Client: The target is the DUF4254 domain-containing protein from Nocardia terpenica: MCAHPLADWAYQLVVLHERSVPTVVEGNEIGCERVDLIRTIDTWTKRQAPQHRNGSALHTESLGSVVDRIAAAHVHAVHMLMTRPVAHACVHAAWHHLAELTDAYTDLVTEVCNGHRRLPDLDHLLR

The starting design is a 65-residue minibinder: MSDYEEIKKELIDRLPSKEIKRLLEEGKITPTKALIMNIAYVLYKAFGDEEFDEEELIEYFLKRN

The predicted pose of the binder on its target:
């Protein structure tokens, strides 16, 4: 069946953000679909994460929310690249920001895996 | 180095997978595909068992349009 569900969910978040760029309308339905995907990623991640954490630092953002932020930053960076001269400072800033989020994601996952950081349980707050 | 190559290189330098880096550098995948593959790669390498197969991930995603 689907061997890589996280990749599929991240792709769907990219598609949702792409749909919002040209449209001044429709926050609601796209927003609801994003929340459902974020919740799905978070639920799946809890099953995958290491079980033993000893006084780890609490991270303020869920993994699904981090993936959604990366998807948004990516779509923004591509939009800047496609709509501005490539030498424009806004294009470079958008891609630098995406690169920073990519590093932060790698660092977060590494620290959760080694037990130095734990992800918040946001299930009841997202309902 | 052109501005586009500089921008692309900034993303490339932050990808931990040598194969995803190479594919992006060679223009065989888009930055969108590289980003998505990286999200899965990082999580599976850290959280998943040692049976994670990067080649399967790459092949799976390359079949998508």
């Amino acid at each position: 069946m689907c061997a890589h569900p996280l990749a599929d969910w991240a792709y769907q978040l990219v598609v949702l953000h792409e749909r919002s760029v040209p449209t001044v309308v429709e926050g609601n339905e796209i927003g609801c679909e994003r929340v459902d995907l974020i919740r799905t990623i978070d639920t799946w991640t809890k099953r995958q994460a290491p079980q033993h954490r000893n006084g780890s630092a609490l991270h303020t953002e869920s993994l699904g929310s981090v993936v959604d932020r990366i998807a948004a930053a990516h779509v923004h960076a591509v939009h800047m690249l496609m709509t501005r001269p490539v030498a424009h400072a806004c294009v470079h800033a958008a891609w630098h920001h995406l690169a920073e989020l990519t590093d932060a994601y790698t660092d977060l996952v590494t620290e959760v895996c080694n037990g130095h950081r734990r992800l918040p349980d946001l299930d009841h707050l997202l309902r | 180095m052109s501005d586009y190559e500089e921008i692309k290189k900034e993303l490339i330098d932050r990808l931990p997978s040598k194969e995803i880096k190479r594919l992006l550098e060679e223009g065989k995948i888009t930055p969108t595909k590289a980003l998505i593959m990286n999200i899965a790669y990082v999580l599976y390498k850290a959280f998943g068992d040692e049976e994670f197969d990067e080649e399967e991930l790459i092949e799976y995603f390359l079949k998508r349009n």

Consultant: All the structures and binding effects we discuss are computed predictions, not measurements.

Client: In the first trial, should we consider the binder with glutamate 10 to histidine and isoleucine 39 to tyrosine a downgrade?

Consultant: Yes, a large predicted downgrade, so the starting design remains our template. Its Ile39 nestles among target Leu6, Ala10, Val67 and Tyr105, and its Glu10 hydrogen-bonds to target His96. Tyrosine may be too bulky for that hydrophobic pocket, but the variant cannot be placed reliably enough to tell.

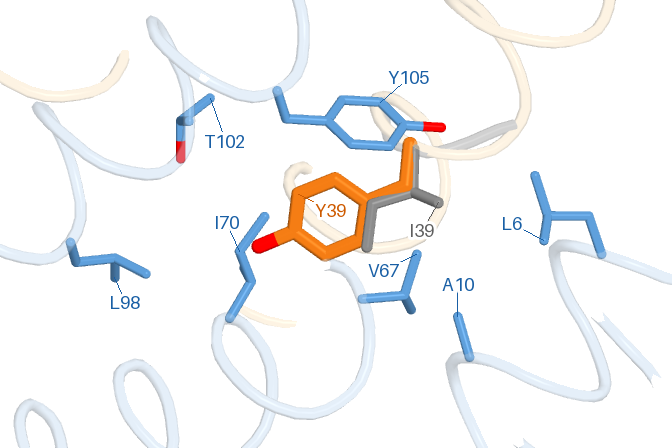
Isoleucine 39 to tyrosine, with the old side chain gray, the new one orange, and target residues including Leu6, Val67 and Tyr105 blue. The close-ups each come from a single predicted structure, whose polar contacts are dashed; the text goes by what most predictions agree on, which may be fewer bonds.

Client: What are glutamate 10 to lysine and phenylalanine 47 to leucine likely to do to binding?

Consultant: Likely nothing, so the template stays. Binder position 10 trades target His96 for Trp95, while the smaller Leu47 keeps target Gln48 and Cys113 but loses Ala49, Pro50 and Val112. Both positions seem to allow some variation.

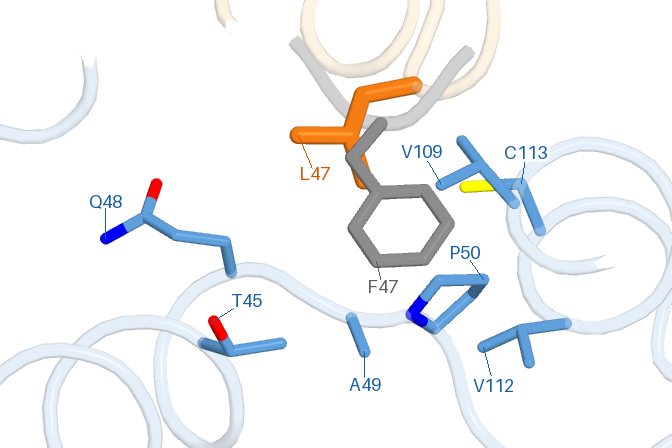
Phenylalanine 47 to leucine, near target Gln48, Val112 and Cys113.

Client: I only have budget for improvements. Do leucine 15 to glutamine, threonine 32 to tyrosine and arginine 64 to asparagine together qualify?

Consultant: They don't; predicted binding falls sharply. The binder's Tyr32 reaches target Tyr11 and Val14 but gives up threonine's hydrogen bond to target His74. A small polar group may suit that spot better, though the other replacements, neither in steady contact with the target, could also contribute.

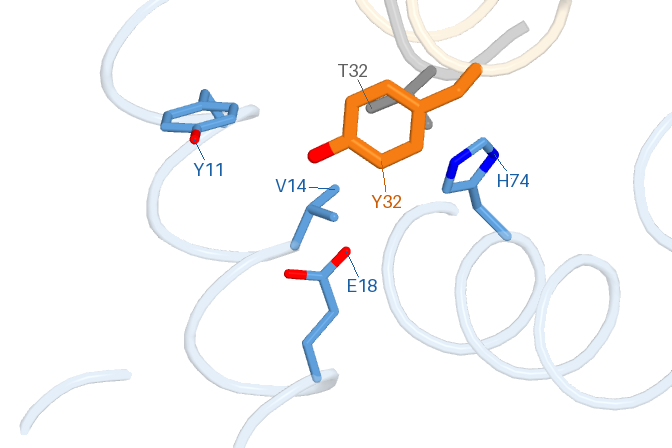
Threonine 32 to tyrosine, beside target Tyr11, Val14 and His74.

Client: If we introduce aspartate 3 to glutamine and leucine 57 to isoleucine, should the binder improve?

Consultant: No, expect a decline. The binder's Gln3 touches target Leu81 and Val86 but lacks aspartate's hydrogen bond to His92. Its Ile57 still meets target His4, although branching close to the backbone tends to suit helices less well. Either could be responsible.

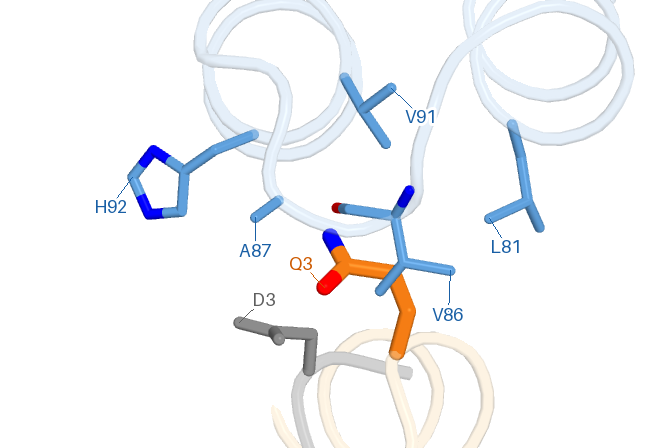
Aspartate 3 to glutamine, with target Leu81, Val86 and His92.

Client: What would you expect from proline 31 to glutamine with leucine 57 to glutamine?

Consultant: Weaker binding, likely. Binder position 31 stays against target Trp95, but position 57 shifts from target His4 to Ala3, and binder Tyr60 loses its hydrogen bond to target Asp8. Leucine may cover the histidine ring better than a polar amide does.

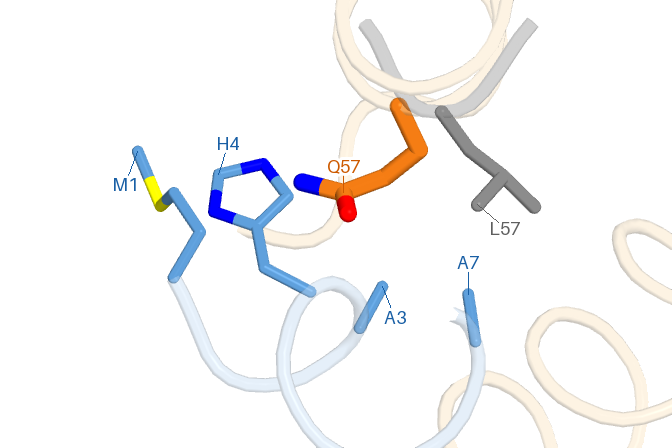
Leucine 57 to glutamine, near target Ala3 and His4.

Client: Does the binder bind better with arginine 14 to phenylalanine and glutamate 56 to alanine?

Consultant: No, it is predicted to bind worse. Binder Phe14 still lies against target Ala99 and Asp103, but an uncharged ring cannot keep arginine's salt bridge to that aspartate. Binder position 56 only grazes target His4 either way. This trial cannot separate their effects.

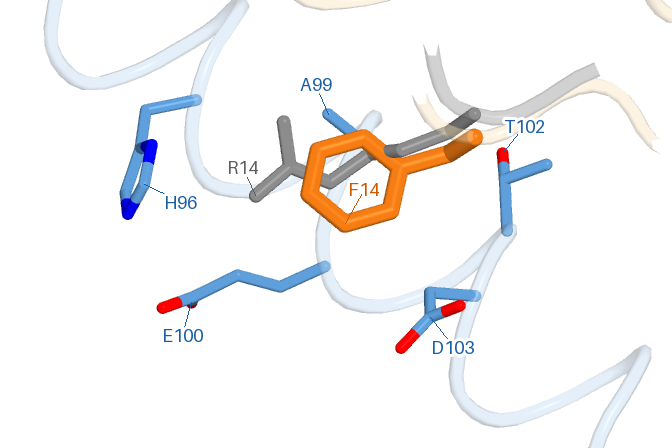
Arginine 14 to phenylalanine, facing target Ala99, Thr102 and Asp103.

Client: Is leucine 43 to alanine with phenylalanine 61 to valine a downgrade from the template?

Consultant: No, a large predicted upgrade, and it becomes the template. Binder Ala43 keeps target Trp44 while losing Leu6, Leu63 and Val109, and binder Val61 just brushes target Ala7. However, the binder's Tyr44 now meets target His4 and Leu6, hydrogen-bonding to the latter's backbone. Perhaps removing an awkwardly fitting leucine lets the helix settle, though neither replacement is tested alone.

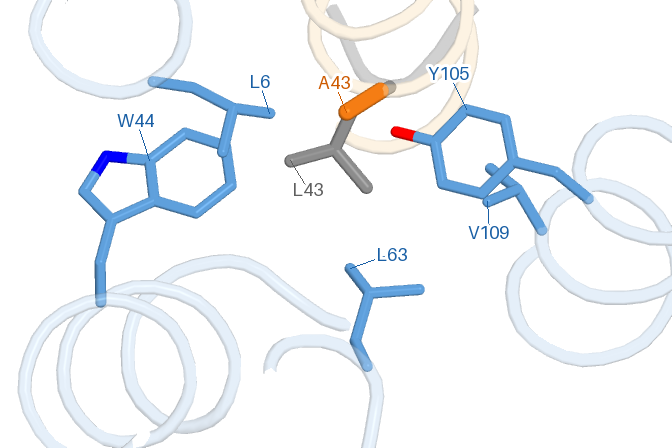
Leucine 43 to alanine, among target Leu6, Trp44, Leu63 and Val109.

Client: What are proline 31 to aspartate and phenylalanine 47 to histidine likely to do?

Consultant: Likely nothing to binding, and neither is kept. Binder Asp31 loosens against target Trp95, and binder His47 only skims target Gln48 and Cys113. New contacts from the binder's first helix to target Val86 and Val91 may compensate.

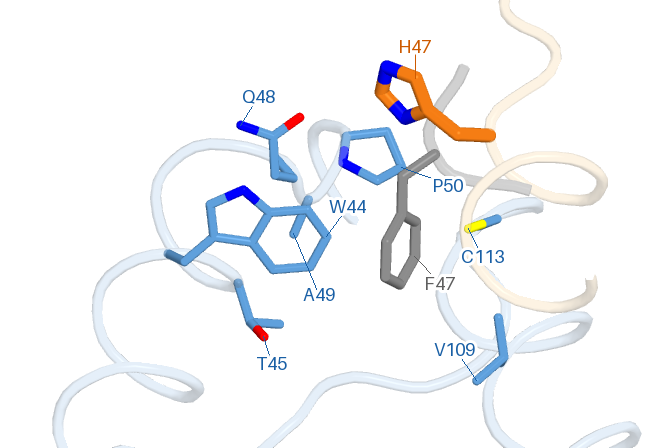
Phenylalanine 47 to histidine, near target Gln48 and Cys113.

Client: Does tyrosine 4 to phenylalanine with phenylalanine 47 to asparagine qualify for my budget?

Consultant: It doesn't; predicted binding goes down. Binder position 4 keeps target Leu81, while Asn47 gives up the ring's broad packing, including target Val109 and Val112. Histidine loses similar contacts without a net penalty, so contacts alone don't explain this decline.

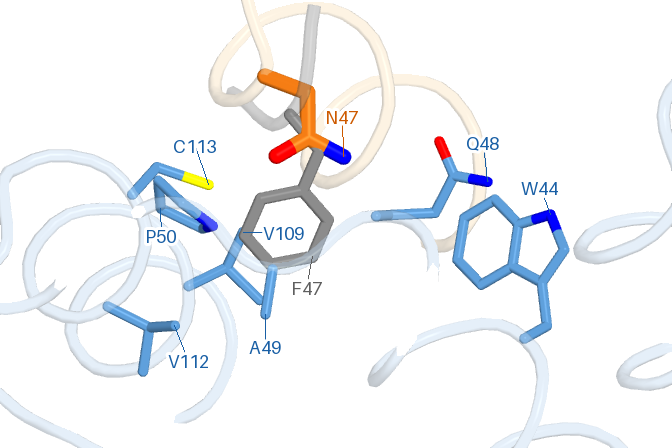
Phenylalanine 47 to asparagine, with target Gln48, Pro50 and Cys113.

Client: Should we expect improvement from isoleucine 36 to methionine and leucine 57 to valine?

Consultant: No, expect a steep decline. Binder Met36 keeps target Tyr11 but exchanges Ala7 for Ala10 and Val14, while binder Val57 still touches target His4. The binder's first helix also loses contacts with target His92 and Thr102. The new shapes may disturb the overall fit, despite being hydrophobic like the old ones.

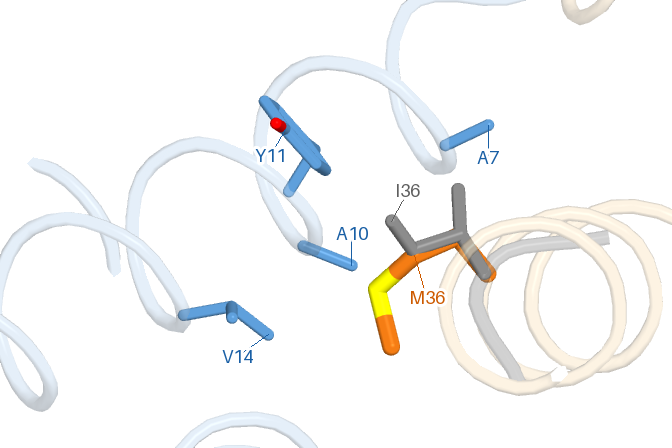
Isoleucine 36 to methionine, against target Ala7, Ala10, Tyr11 and Val14.

Client: What would you expect from alanine 43 to tryptophan, tyrosine 44 to serine and tyrosine 60 to threonine?

Consultant: Stronger binding, probably, and all three enter the template. Binder Trp43 spreads across a pocket including target Leu6, Trp44, Leu63 and Val109, and hydrogen-bonds to target Gln48. Binder Ser44 and Thr60 largely withdraw from the interface, while binder Phe52 and the Leu57 backbone engage target His4. The indole plausibly suits a hydrophobic pocket with a polar rim, and the smaller side chains may help accommodate it.

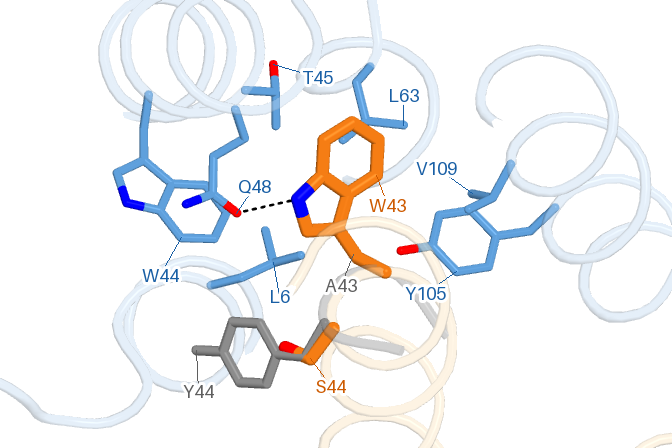
Alanine 43 to tryptophan and tyrosine 44 to serine, with target Leu6, Trp44, Gln48 and Val109.

Client: Is binding better with arginine 14 to methionine and alanine 40 to tryptophan?

Consultant: No, far worse in the predictions. Binder Met14 cannot form the salt bridge to target Asp103. Binder Trp40 keeps target Ala7 and reaches His4, but binder Phe52 loses that histidine, and binder Trp43 loses its hydrogen bond to target Gln48. I suspect crowding where alanine sits close to the target.

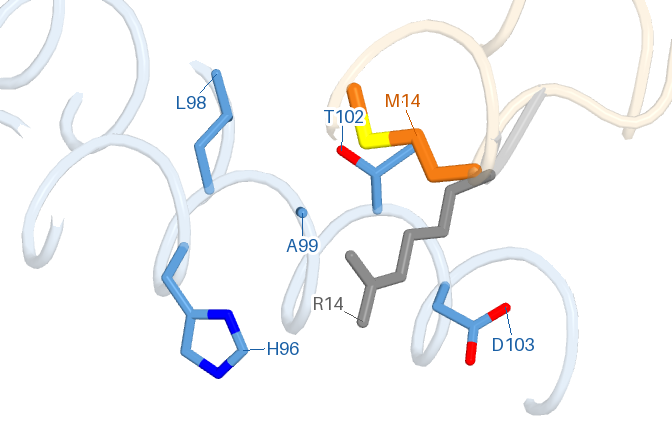
Arginine 14 to methionine, beside target Ala99, Thr102 and Asp103.

Client: Should glutamate 6 to lysine with arginine 64 to phenylalanine be considered a downgrade?

Consultant: No, a predicted upgrade, giving a new template. Binder Phe64 gives up a salt bridge to target Asp8 but lies across Ala7, Asp8 and Tyr11, and binder Asn65 gains a backbone hydrogen bond with that tyrosine. Binder position 6 hardly meets target His92 either way. Aromatic packing is a plausible cause, though lysine's charge could contribute.

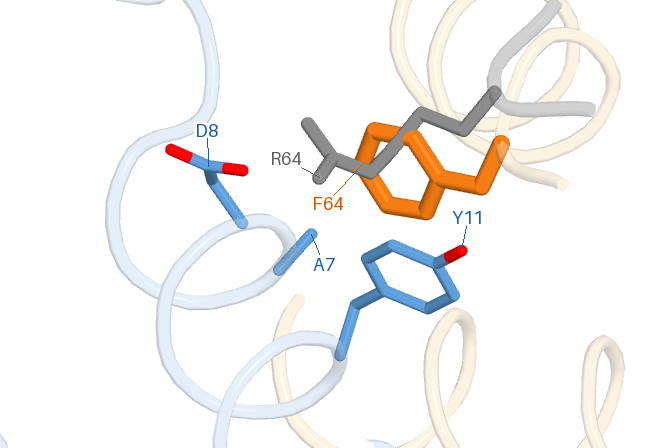
Arginine 64 to phenylalanine, by target Ala7, Asp8 and Tyr11.

Client: What are glutamate 10 to aspartate and arginine 14 to isoleucine likely to do to binding?

Consultant: Likely nothing; the template stays. The binder's shorter Asp10 loses the hydrogen bond to target His96. Its Ile14 loses the salt bridge but still covers target Ala99, Thr102 and Asp103, suggesting that packing there can suffice without the charge.

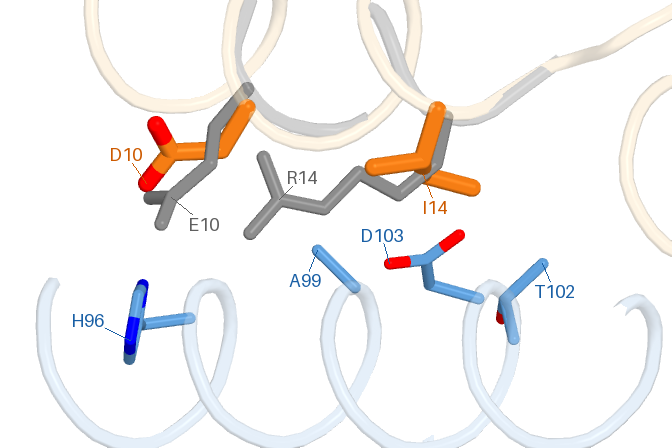
Arginine 14 to isoleucine and glutamate 10 to aspartate, facing target His96, Ala99, Thr102 and Asp103.

Client: Do proline 31 to asparagine, phenylalanine 47 to proline and glutamate 56 to aspartate earn a place in my budget?

Consultant: They don't; computed binding drops. Binder Asn31 keeps target Trp95, and binder Asp56 adds hydrogen bonding to target His4, but Pro47 loses target Ala49, Val109 and Val112. Proline may distort its helix, since the binder's nearby Trp43 also loses its hydrogen bond and Ala46 leaves target Cys113.

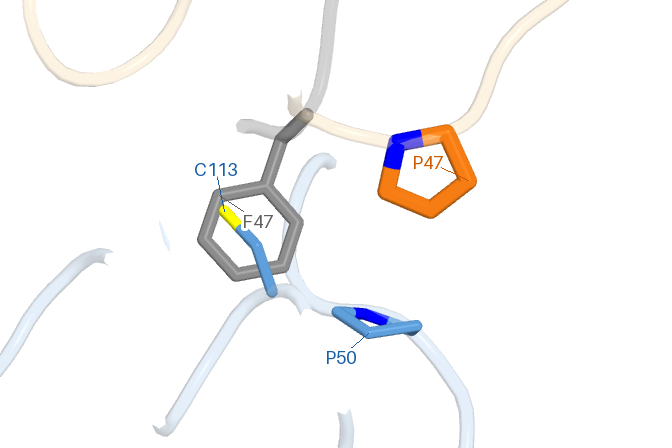
Phenylalanine 47 to proline, with the old binder laid onto the new pose near target Pro50 and Cys113.

Client: If we introduce proline 31 to isoleucine, tryptophan 43 to leucine and phenylalanine 64 to arginine, should the binder improve?

Consultant: No, expect a large decline. Binder Leu43 retains the pocket's hydrophobic core but loses target Thr45, Gln48 and Ala49. Binder Arg64 regains its salt bridge but leaves target Ala7, while binder Ile31 still meets target Trp95. The two reversions probably undo earlier gains, though their shares are unknown.

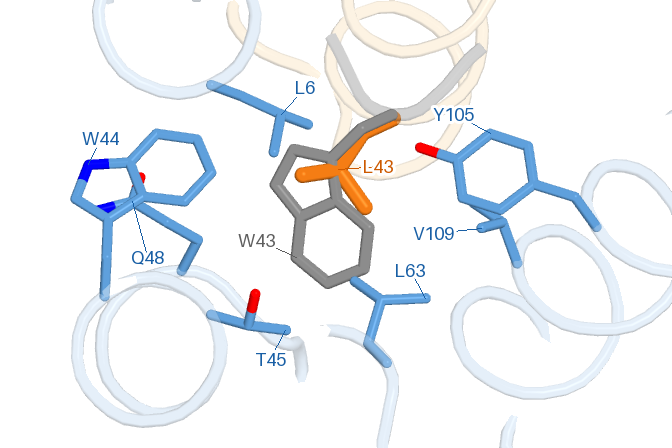
Tryptophan 43 to leucine, among target Leu6, Trp44, Thr45 and Gln48.

Client: What would you expect from leucine 57 to valine with phenylalanine 64 to leucine?

Consultant: Weaker binding, likely. Binder Val57 touches target His4 without the backbone hydrogen bond, and binder Phe52 loses that histidine. Binder Leu64 keeps only target Tyr11. Both smaller side chains seem to fit their patches less fully.

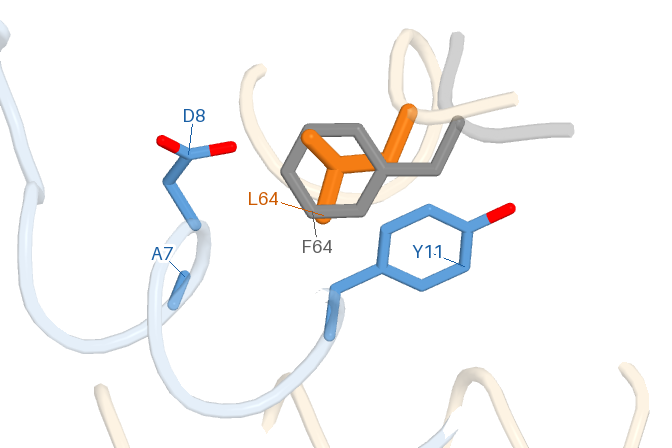
Phenylalanine 64 to leucine, near target Ala7, Asp8 and Tyr11.

Client: Does the binder do better with isoleucine 36 to leucine and tryptophan 43 to serine?

Consultant: No, modelled binding is worse. Binder Ser43 hydrogen-bonds to target Tyr105 but gives up tryptophan's packing, and binder Phe47 loses target Val112 and Cys113. Binder Leu36 trades target Ala7 for Ala10. The vacated pocket may matter, as may that shift.

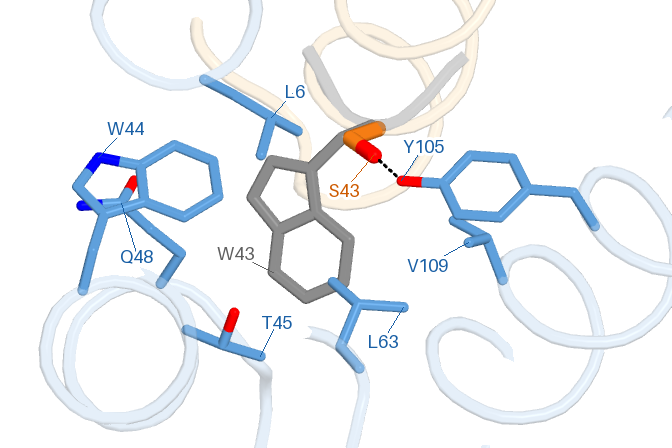
Tryptophan 43 to serine, with target Trp44, Gln48 and Tyr105.

Client: Which design is best overall?

Consultant: The template from trial 13, predicted to bind far better than the start. It carries Lys6, Trp43, Ser44, Thr60, Val61 and Phe64: MSDYEKIKKELIDRLPSKEIKRLLEEGKITPTKALIMNIAYVWSKAFGDEEFDEEELIETVLKFN

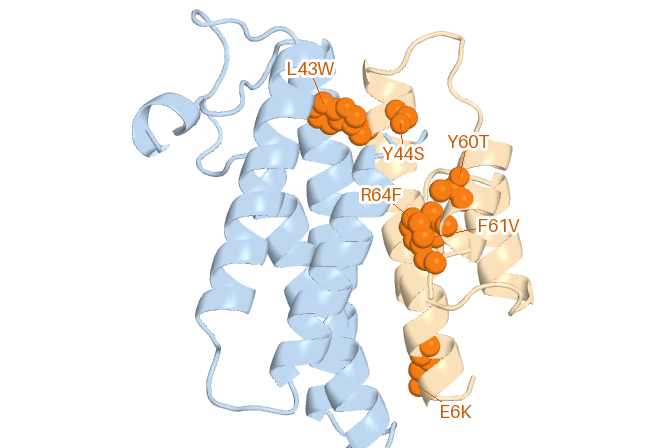
The final complex, with the target pale blue, the binder pale orange and side chains that differ from the start as orange spheres.

Client: So what does this target want from a binder?

Consultant: The predictions favor a mostly hydrophobic central helix, with binder Ile36 against target Ala7 and Tyr11, binder Ile39 beside target Val67 and Tyr105, and binder Trp43 filling the pocket edged by target Gln48. Size alone is no guide at 43, since a design with alanine also beats its leucine predecessor. They also favor a small polar Thr32 at target His74, a compact Ala40, Leu57 at target His4 and an aromatic Phe64 at target Tyr11.

The binder's first helix adds polar links from Asp3, Glu10 and Arg14 to target His92, His96 and Asp103 respectively, although the last two can be lost without a net predicted cost. Binder position 47 accepts phenylalanine, leucine or histidine.

The predictions disfavor designs with bulky rings at binder positions 32, 39 or 40, proline or asparagine at 47, leucine or serine in place of Trp43, and even conservative replacements at 36 or 57. Because every trial combines replacements, each preference remains an inference.